The starting design was a nanobody that lay with its CDR3 along a strand of the target, a DUF4304 domain-containing protein.

Target sequence: MTFRINNLNYNLTELVRRLGYRPIGYTPQNELNCVRPLGGDYPRFHIYLKEDPRIITFNIHLDQKKPSYEGTAAHAGDYESDAVKQEVEWLKKVIYESA

Starting nanobody: EVQLVESGGGLVQPGGSLTLSCAASGFTVSTYVMAWYRQAPGKKRELVAGIKRRGTTYYDDSVKGRFTISRDNAKNSVYLQMNSLRAEDTAVYYCARLAVFVDDPEKDVWGQGTLVTVSS

Structure prediction before any mutation:
């Protein structure tokens, strides 16, 4: 699931940590990769932040469990579940309140 | 109707000072992120300074230590104090009310701009 905020001079690392996320590095496409586990290694929320001069794009999905077969795409993250929708609503609320 | 009206632009010598004002109507300045942008001829409009709803300020590196954004909630106004002005500060200055979300029905609001010319 994707949403976009105007870039109000955010420090991305500070922003994601305030949202309860831990940065784990940058993708080859130069997106900040962050995770928020829900009790163990899985399930966990994944967010990717793409920063442009005027816009920051969030892409959110839920990694429900470790792949059961190596290299399979059948365990791709969940993008549209009710859990992802609720997380997006919560993220938007926190971002709005801190702006 | 939501409006932003800038004033205080003019001609000033290098090293001089100028105060820009932005009078807002139709909304309360403390409930939005407010900012100043500038656009020099042939260049893109660029951030100068901003003030968030809780009062946190931020600045472009080129103006840090020289410019100060402030807000007067009683007058529903935003100000830009510009000190130690340089020729490169010559631009049209715009007051803006910024949305948090891109898809927010409440879009960014811009004033008409006020010209600042820094020249010997």
């Amino acid at each position: 699931m994707t949403f976009r905020i105007n870039n109000l001079n955010y420090n991305l690392t500070e922003l994601v940590r305030r949202l309860g996320y831990r940065p784990i590095g940058y993708t080859p496409q130069n997106e900040l990769n962050c995770v928020r586990p829900l009790g163990g290694d899985y399930p966990r929320f994944h967010i990717y932040l793409k920063e442009d001069p005027r816009i920051i794009t969030f892409n959110i999905h839920l990694d429900q469990k470790k792949p059961s077969y190596e290299g399979t795409a059948a365990h791709a993250g969940d993008y549209e579940s009710d859990a992802v929708k609720q997380e997006v609503e919560w993220l938007k609320k926190v971002i709005y309140e801190s702006a | 109707e939501v409006q932003l009206v800038e004033s205080g632009g003019g001609l000033v010598q290098p090293g001089g000072s100028l105060t820009l004002s932005c009078a807002a109507s139709g909304f309360t300045v403390s409930t939005y992120v407010m900012a100043w942008y500038r656009q020099a001829p042939g260049k893109k409009r660029e951030l100068v300074a901003g003030i968030k709803r809780r009062g946190t300020t931020y600045y472009d590196d080129s103006v840090k230590g020289r410019f100060t954004i402030s807000r007067d909630n009683a007058k529903n106004s935003v100000y830009l104090q510009m000190n130690s002005l340089r020729a490169e500060d010559t631009a049209v200055y715009y007051c803006a009310r910024l949305a948090v979300f891109v898809d927010d029905p409440e879009k960014d609001v811009w004033g008409q701009g006020t010209l600042v010319t820094v020249s010997s």

Numbering is sequential along each chain and follows no antibody scheme. Binder V100 and V102 made backbone hydrogen bonds with target N6 and R4, while binder F101 sat between target I5 and the helix bearing K92, I95 and Y96. CDR2 reached the end of that helix and the target's L8–N9 loop. All structures were modelled and all binding effects predicted from them, not measured.

## Round 1: positions 31 and 58

T31->R + Y58->S made predicted binding much stronger and became the baseline, the design carried forward. In CDR2, serine traded the ring's packing against target L8 and N9 for a hydrogen bond to the L8 backbone, while binder L47, K52 and Y59 gained contacts along that loop. Position 31 in CDR1 had no consistent contact before or after, but neither edit was tested alone.

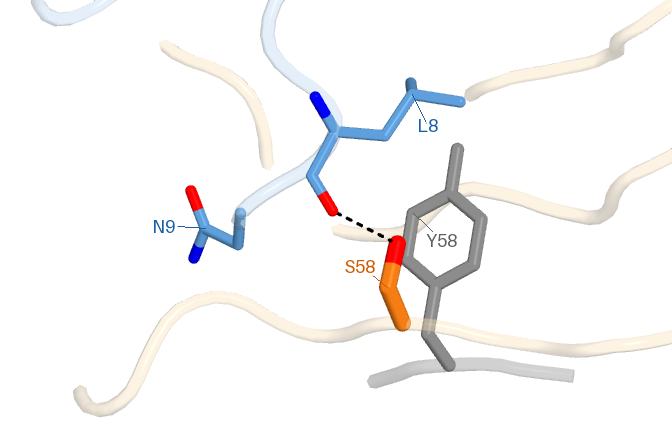
Y58->S beside target L8 and N9, with the old side chain gray, the new one orange and target residues blue. Here and below, any dashes link polar atoms that lie close in one sampled model; the discussion ignores those that don't recur across predictions.

## Round 2: positions 33 and 101

V33->A + F101->S was predicted to bind far worse. In the baseline, V33 of CDR1 touched target L8 and A99, and binder F101 bridged strand and helix. Shrinking both probably removed hydrophobic packing, although the variant could not be placed reliably.

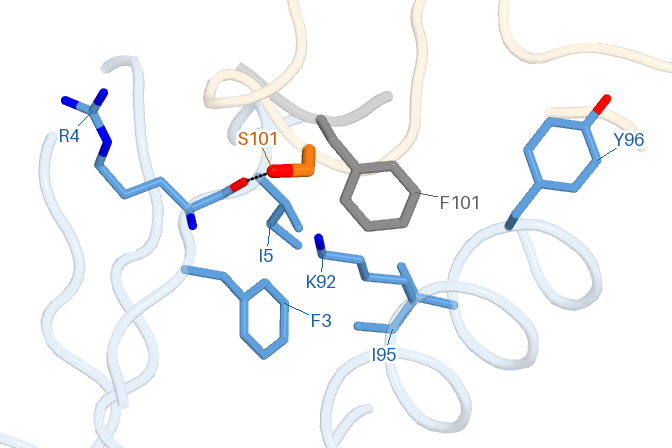
F101->S with target I5, K92, I95 and Y96.

## Round 3: positions 33 and 102

With V33->F + V102->M, predicted binding was much weaker. Phenylalanine kept target L8 but lost target A99, and methionine kept the backbone bond to target R4 but lost N6. Binder K52 also left the target loop, suggesting that the extra bulk fitted poorly.

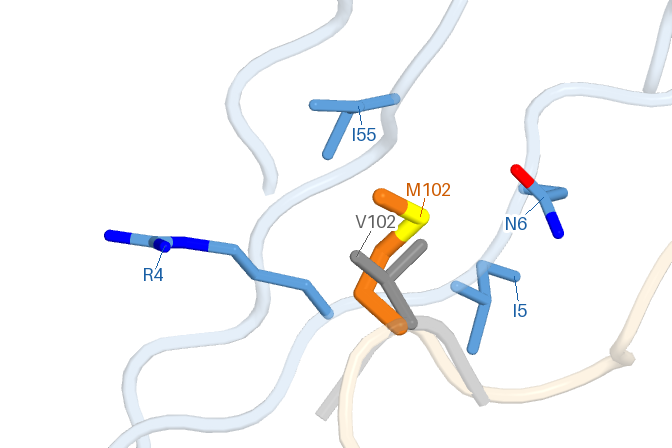
V102->M beside target R4, I5, N6 and I55.

## Round 4: positions 58, 102 and 105

S58->Y + V102->I + P105->D was predicted to bind better and became the baseline. Tyrosine again rested on target L8 and N9. Isoleucine kept all of valine's contacts, plausibly adding hydrophobic surface with the same strand-favoring beta branch. Position 105 still had no steady partner, but binder D104 gained a salt bridge to target K92, and binder D108 a hydrogen bond to target N6. The three contributions could not be separated.

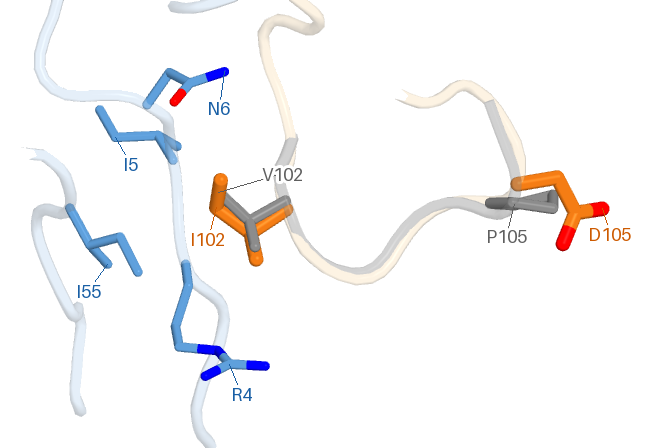
V102->I + P105->D with target R4, I5, N6 and I55.

## Round 5: positions 100, 102 and 103

Predicted binding was far weaker after V100->L + I102->W + D103->M. The larger residues at 100 and 102 preserved the backbone pairing. Uncharged methionine, however, lost aspartate's salt bridge, hydrogen bond and packing with target R4, probably one part of the cost.

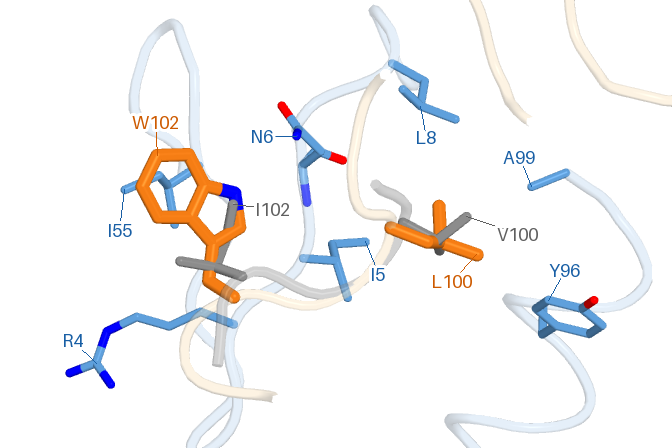
V100->L + I102->W near target R4, N6, I55 and Y96.

## Round 6: positions 58 and 101

Y58->N + F101->A gave much weaker predicted binding. Asparagine bonded to the backbone of target L8 but gave up N9. Alanine reached only target K92, leaving the hydrophobic I5, I95 and Y96 without the ring that had covered them.

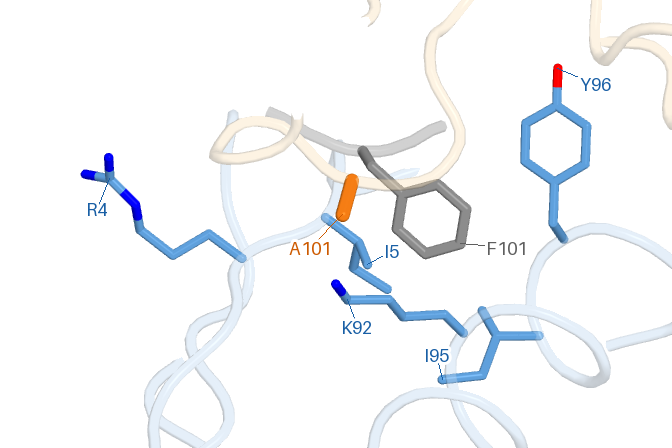
F101->A facing target I5, K92, I95 and Y96.

## Round 7: positions 100, 102 and 103

The variant V100->A + I102->V + D103->P was predicted to bind much worse. Its position on the target was too uncertain to assign contacts. Proline has neither aspartate's charge nor a backbone NH, so it may have disturbed the hold on target R4, while the other two edits trimmed packing surface.

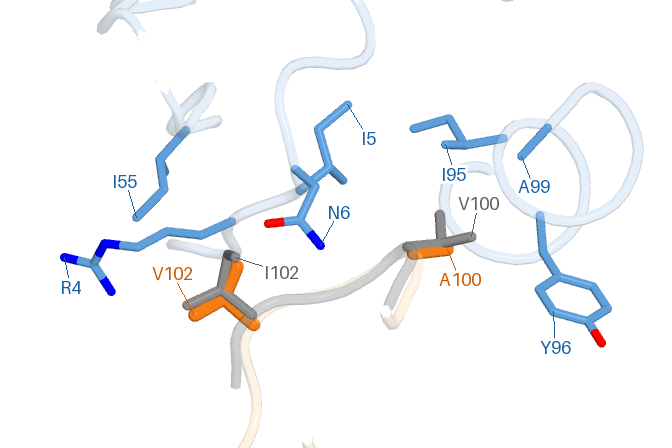
V100->A + I102->V with target R4, N6, I55 and Y96.

## Round 8: positions 52 and 102

K52->L + I102->W left predicted binding far weaker. Leucine touched target A99 as lysine had. Tryptophan kept the backbone bond but exchanged target I5 for target R54, and binder V33 and L98 came away from target L8. The large ring may have shifted how the nanobody sat.

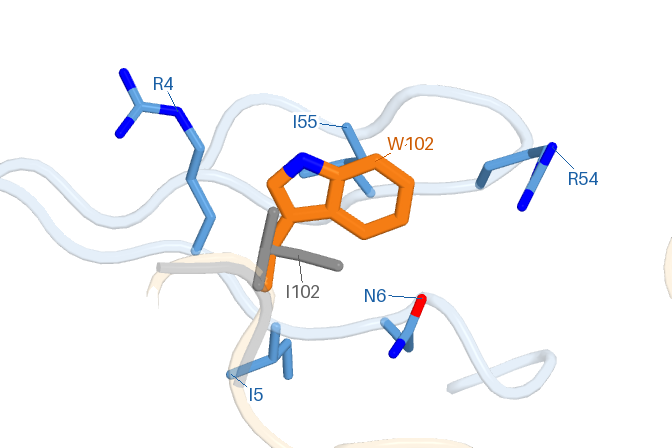
I102->W among target R4, I5, N6, R54 and I55.

## Round 9: positions 59 and 103

Y59->L + D103->Y was predicted to bind worse. Either residue at 59 only grazed target N9. Tyrosine at 103 still leaned on target R4 but made neither the salt bridge nor the hydrogen bond, suggesting that packing could not replace the acidic group.

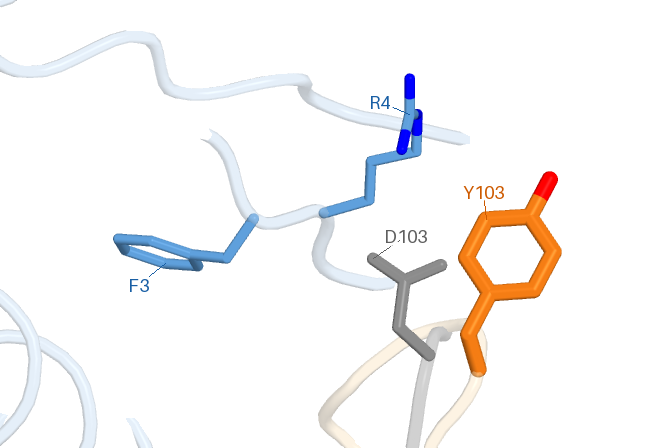
D103->Y beside target F3 and R4.

## Round 10: positions 99 and 102

Weaker predicted binding followed A99->P + I102->V. Both CDR3 positions kept their contacts with the target strand, so these did not explain it. Binder D104 and D108 lost their links to target K92 and N6, perhaps because CDR3 changed shape.

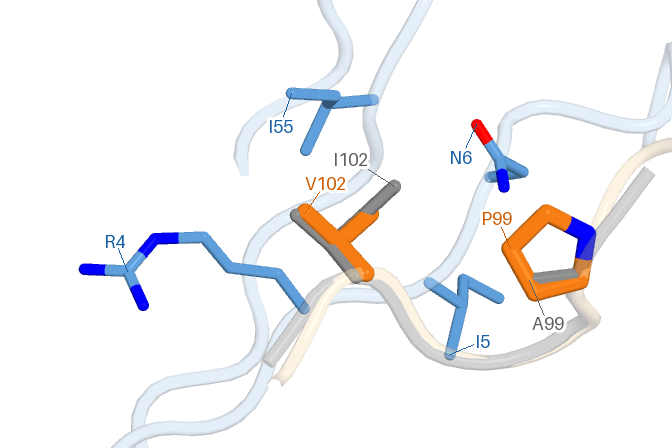
A99->P + I102->V with target R4, I5, N6 and I55.

## Round 11: positions 58 and 101

For Y58->H + F101->Y, predicted binding was much weaker. Histidine retained target L8 and N9. Tyrosine at 101 gained a hydrogen bond to the backbone of target K92 but lost I5 and I95. Its polar hydroxyl may have drawn the ring off this hydrophobic patch.

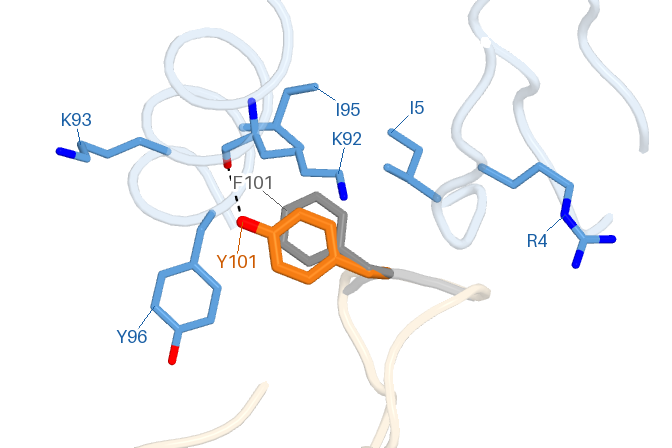
F101->Y near target I5, K92, I95 and Y96.

## Round 12: positions 58, 98 and 101

Y58->I + L98->P + F101->Y was predicted to bind far worse. Isoleucine lost target L8, whereas proline kept leucine's contact with it. Tyrosine at 101 again bonded to target K92 at the expense of I5 and I95, a reminder that a new hydrogen bond need not repay lost packing.

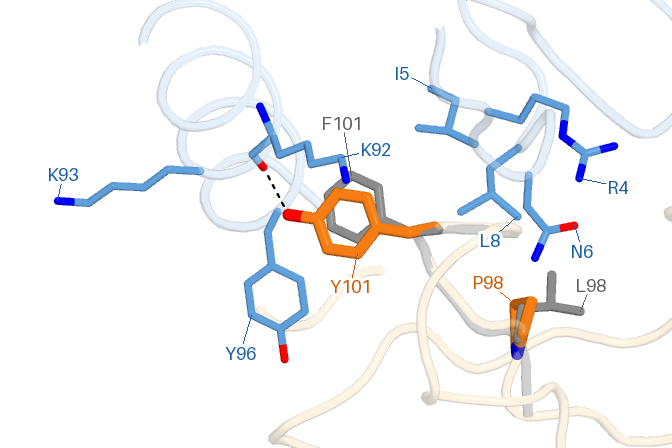
L98->P + F101->Y with target I5, L8, K92 and Y96.

## Round 13: positions 59 and 99

With Y59->F + A99->V, predicted binding was stronger, and both edits entered the baseline. Position 59 went from brushing target N9 to bonding with it through the binder backbone, and binder L47 also reached N9. Valine kept alanine's backbone bond to target N6, though binder L98's packing and D104's salt bridge lapsed. Since both edited residues bonded through their backbones, the benefit may have come from local conformation.

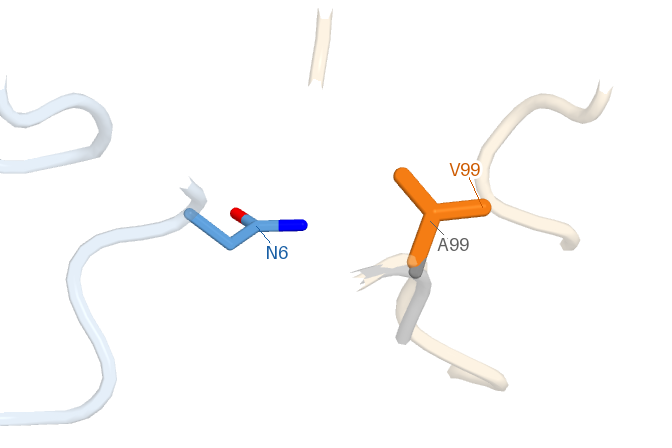
A99->V beside target N6.

## Round 14: positions 58 and 98

Y58->W + L98->S made predicted binding much weaker. Tryptophan kept target L8 and N9 and added a bond to the L8 backbone, while position 98 remained at the margin. The losses lay elsewhere: binder Y37, D108 and W110 all parted from target R54, hinting at an indirect shift.

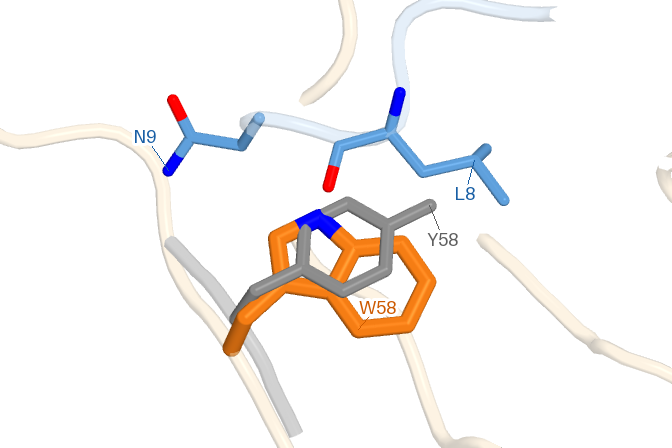
Y58->W beside target L8 and N9.

## Round 15: positions 101 and 108

F101->T + D108->H was predicted to bind much worse. Small, polar threonine kept only target K92 among the ring's partners. Histidine lost aspartate's salt bridge to target R54 and hydrogen bond to target N6. Either edit could have been costly.

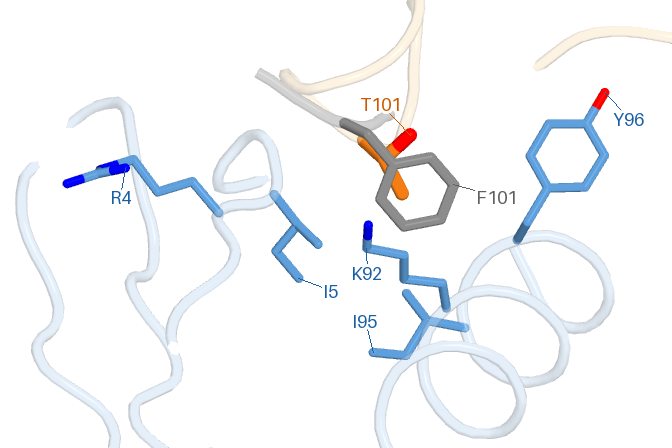
F101->T facing target I5, K92, I95 and Y96.

## Round 16: positions 99 and 102

After V99->A + I102->V, predicted binding was far weaker. Both positions kept their partners, and only binder Y37's contact with target R54 disappeared, which hardly explained so large a drop. The larger branched residues may have supported the CDR3 strand better.

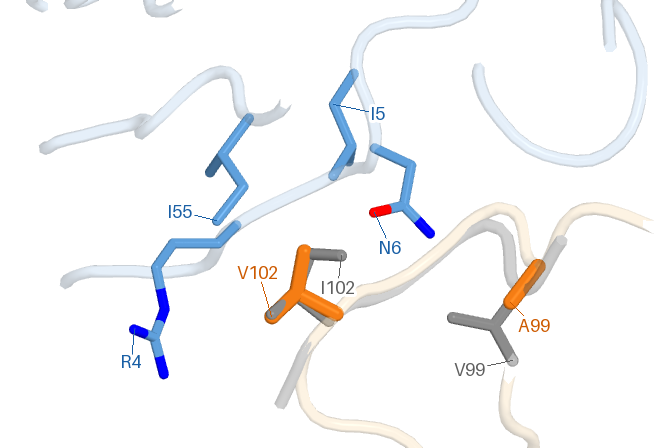
V99->A + I102->V with target R4, I5, N6 and I55.

## What the target wants

The best design came from round 13 and was predicted to bind far better than the start, with a confidently modelled interface. It carried T31->R + Y59->F + A99->V + V102->I + P105->D.

Final nanobody: EVQLVESGGGLVQPGGSLTLSCAASGFTVSRYVMAWYRQAPGKKRELVAGIKRRGTTYFDDSVKGRFTISRDNAKNSVYLQMNSLRAEDTAVYYCARLVVFIDDDEKDVWGQGTLVTVSS

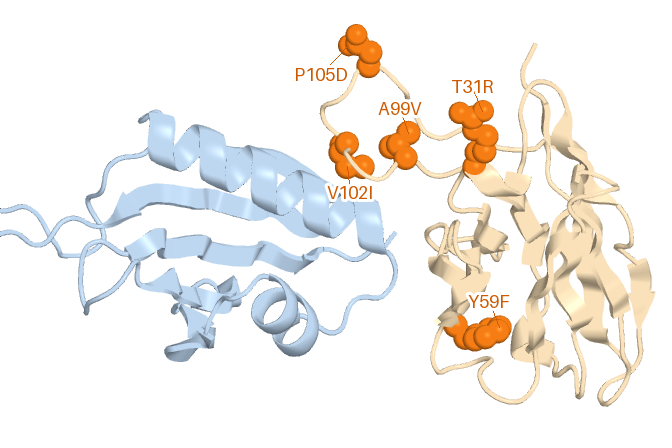
The final complex, with the target pale blue, the binder pale orange and side chains that differ from the start as orange spheres.

Because edits always came in groups, preferences at single positions remain inferences. The predictions favor a CDR3 that pairs with target R4 to N6 through beta-branched residues: valine at binder 99 and 100, and isoleucine at 102. They favor phenylalanine at 101 to span target I5 and the helix, and aspartates at 103 and 108 to meet target R4 and R54. Around this core, binder V33 and Y58 covered target L8, although serine at 58 also appeared in an improved design, and binder R53 bonded to the helix end.

Designs were predicted to bind worse when they included a small or hydroxyl-bearing residue at 101, methionine or tryptophan at 102, a new CDR3 proline, or the loss of aspartate at 103 or 108.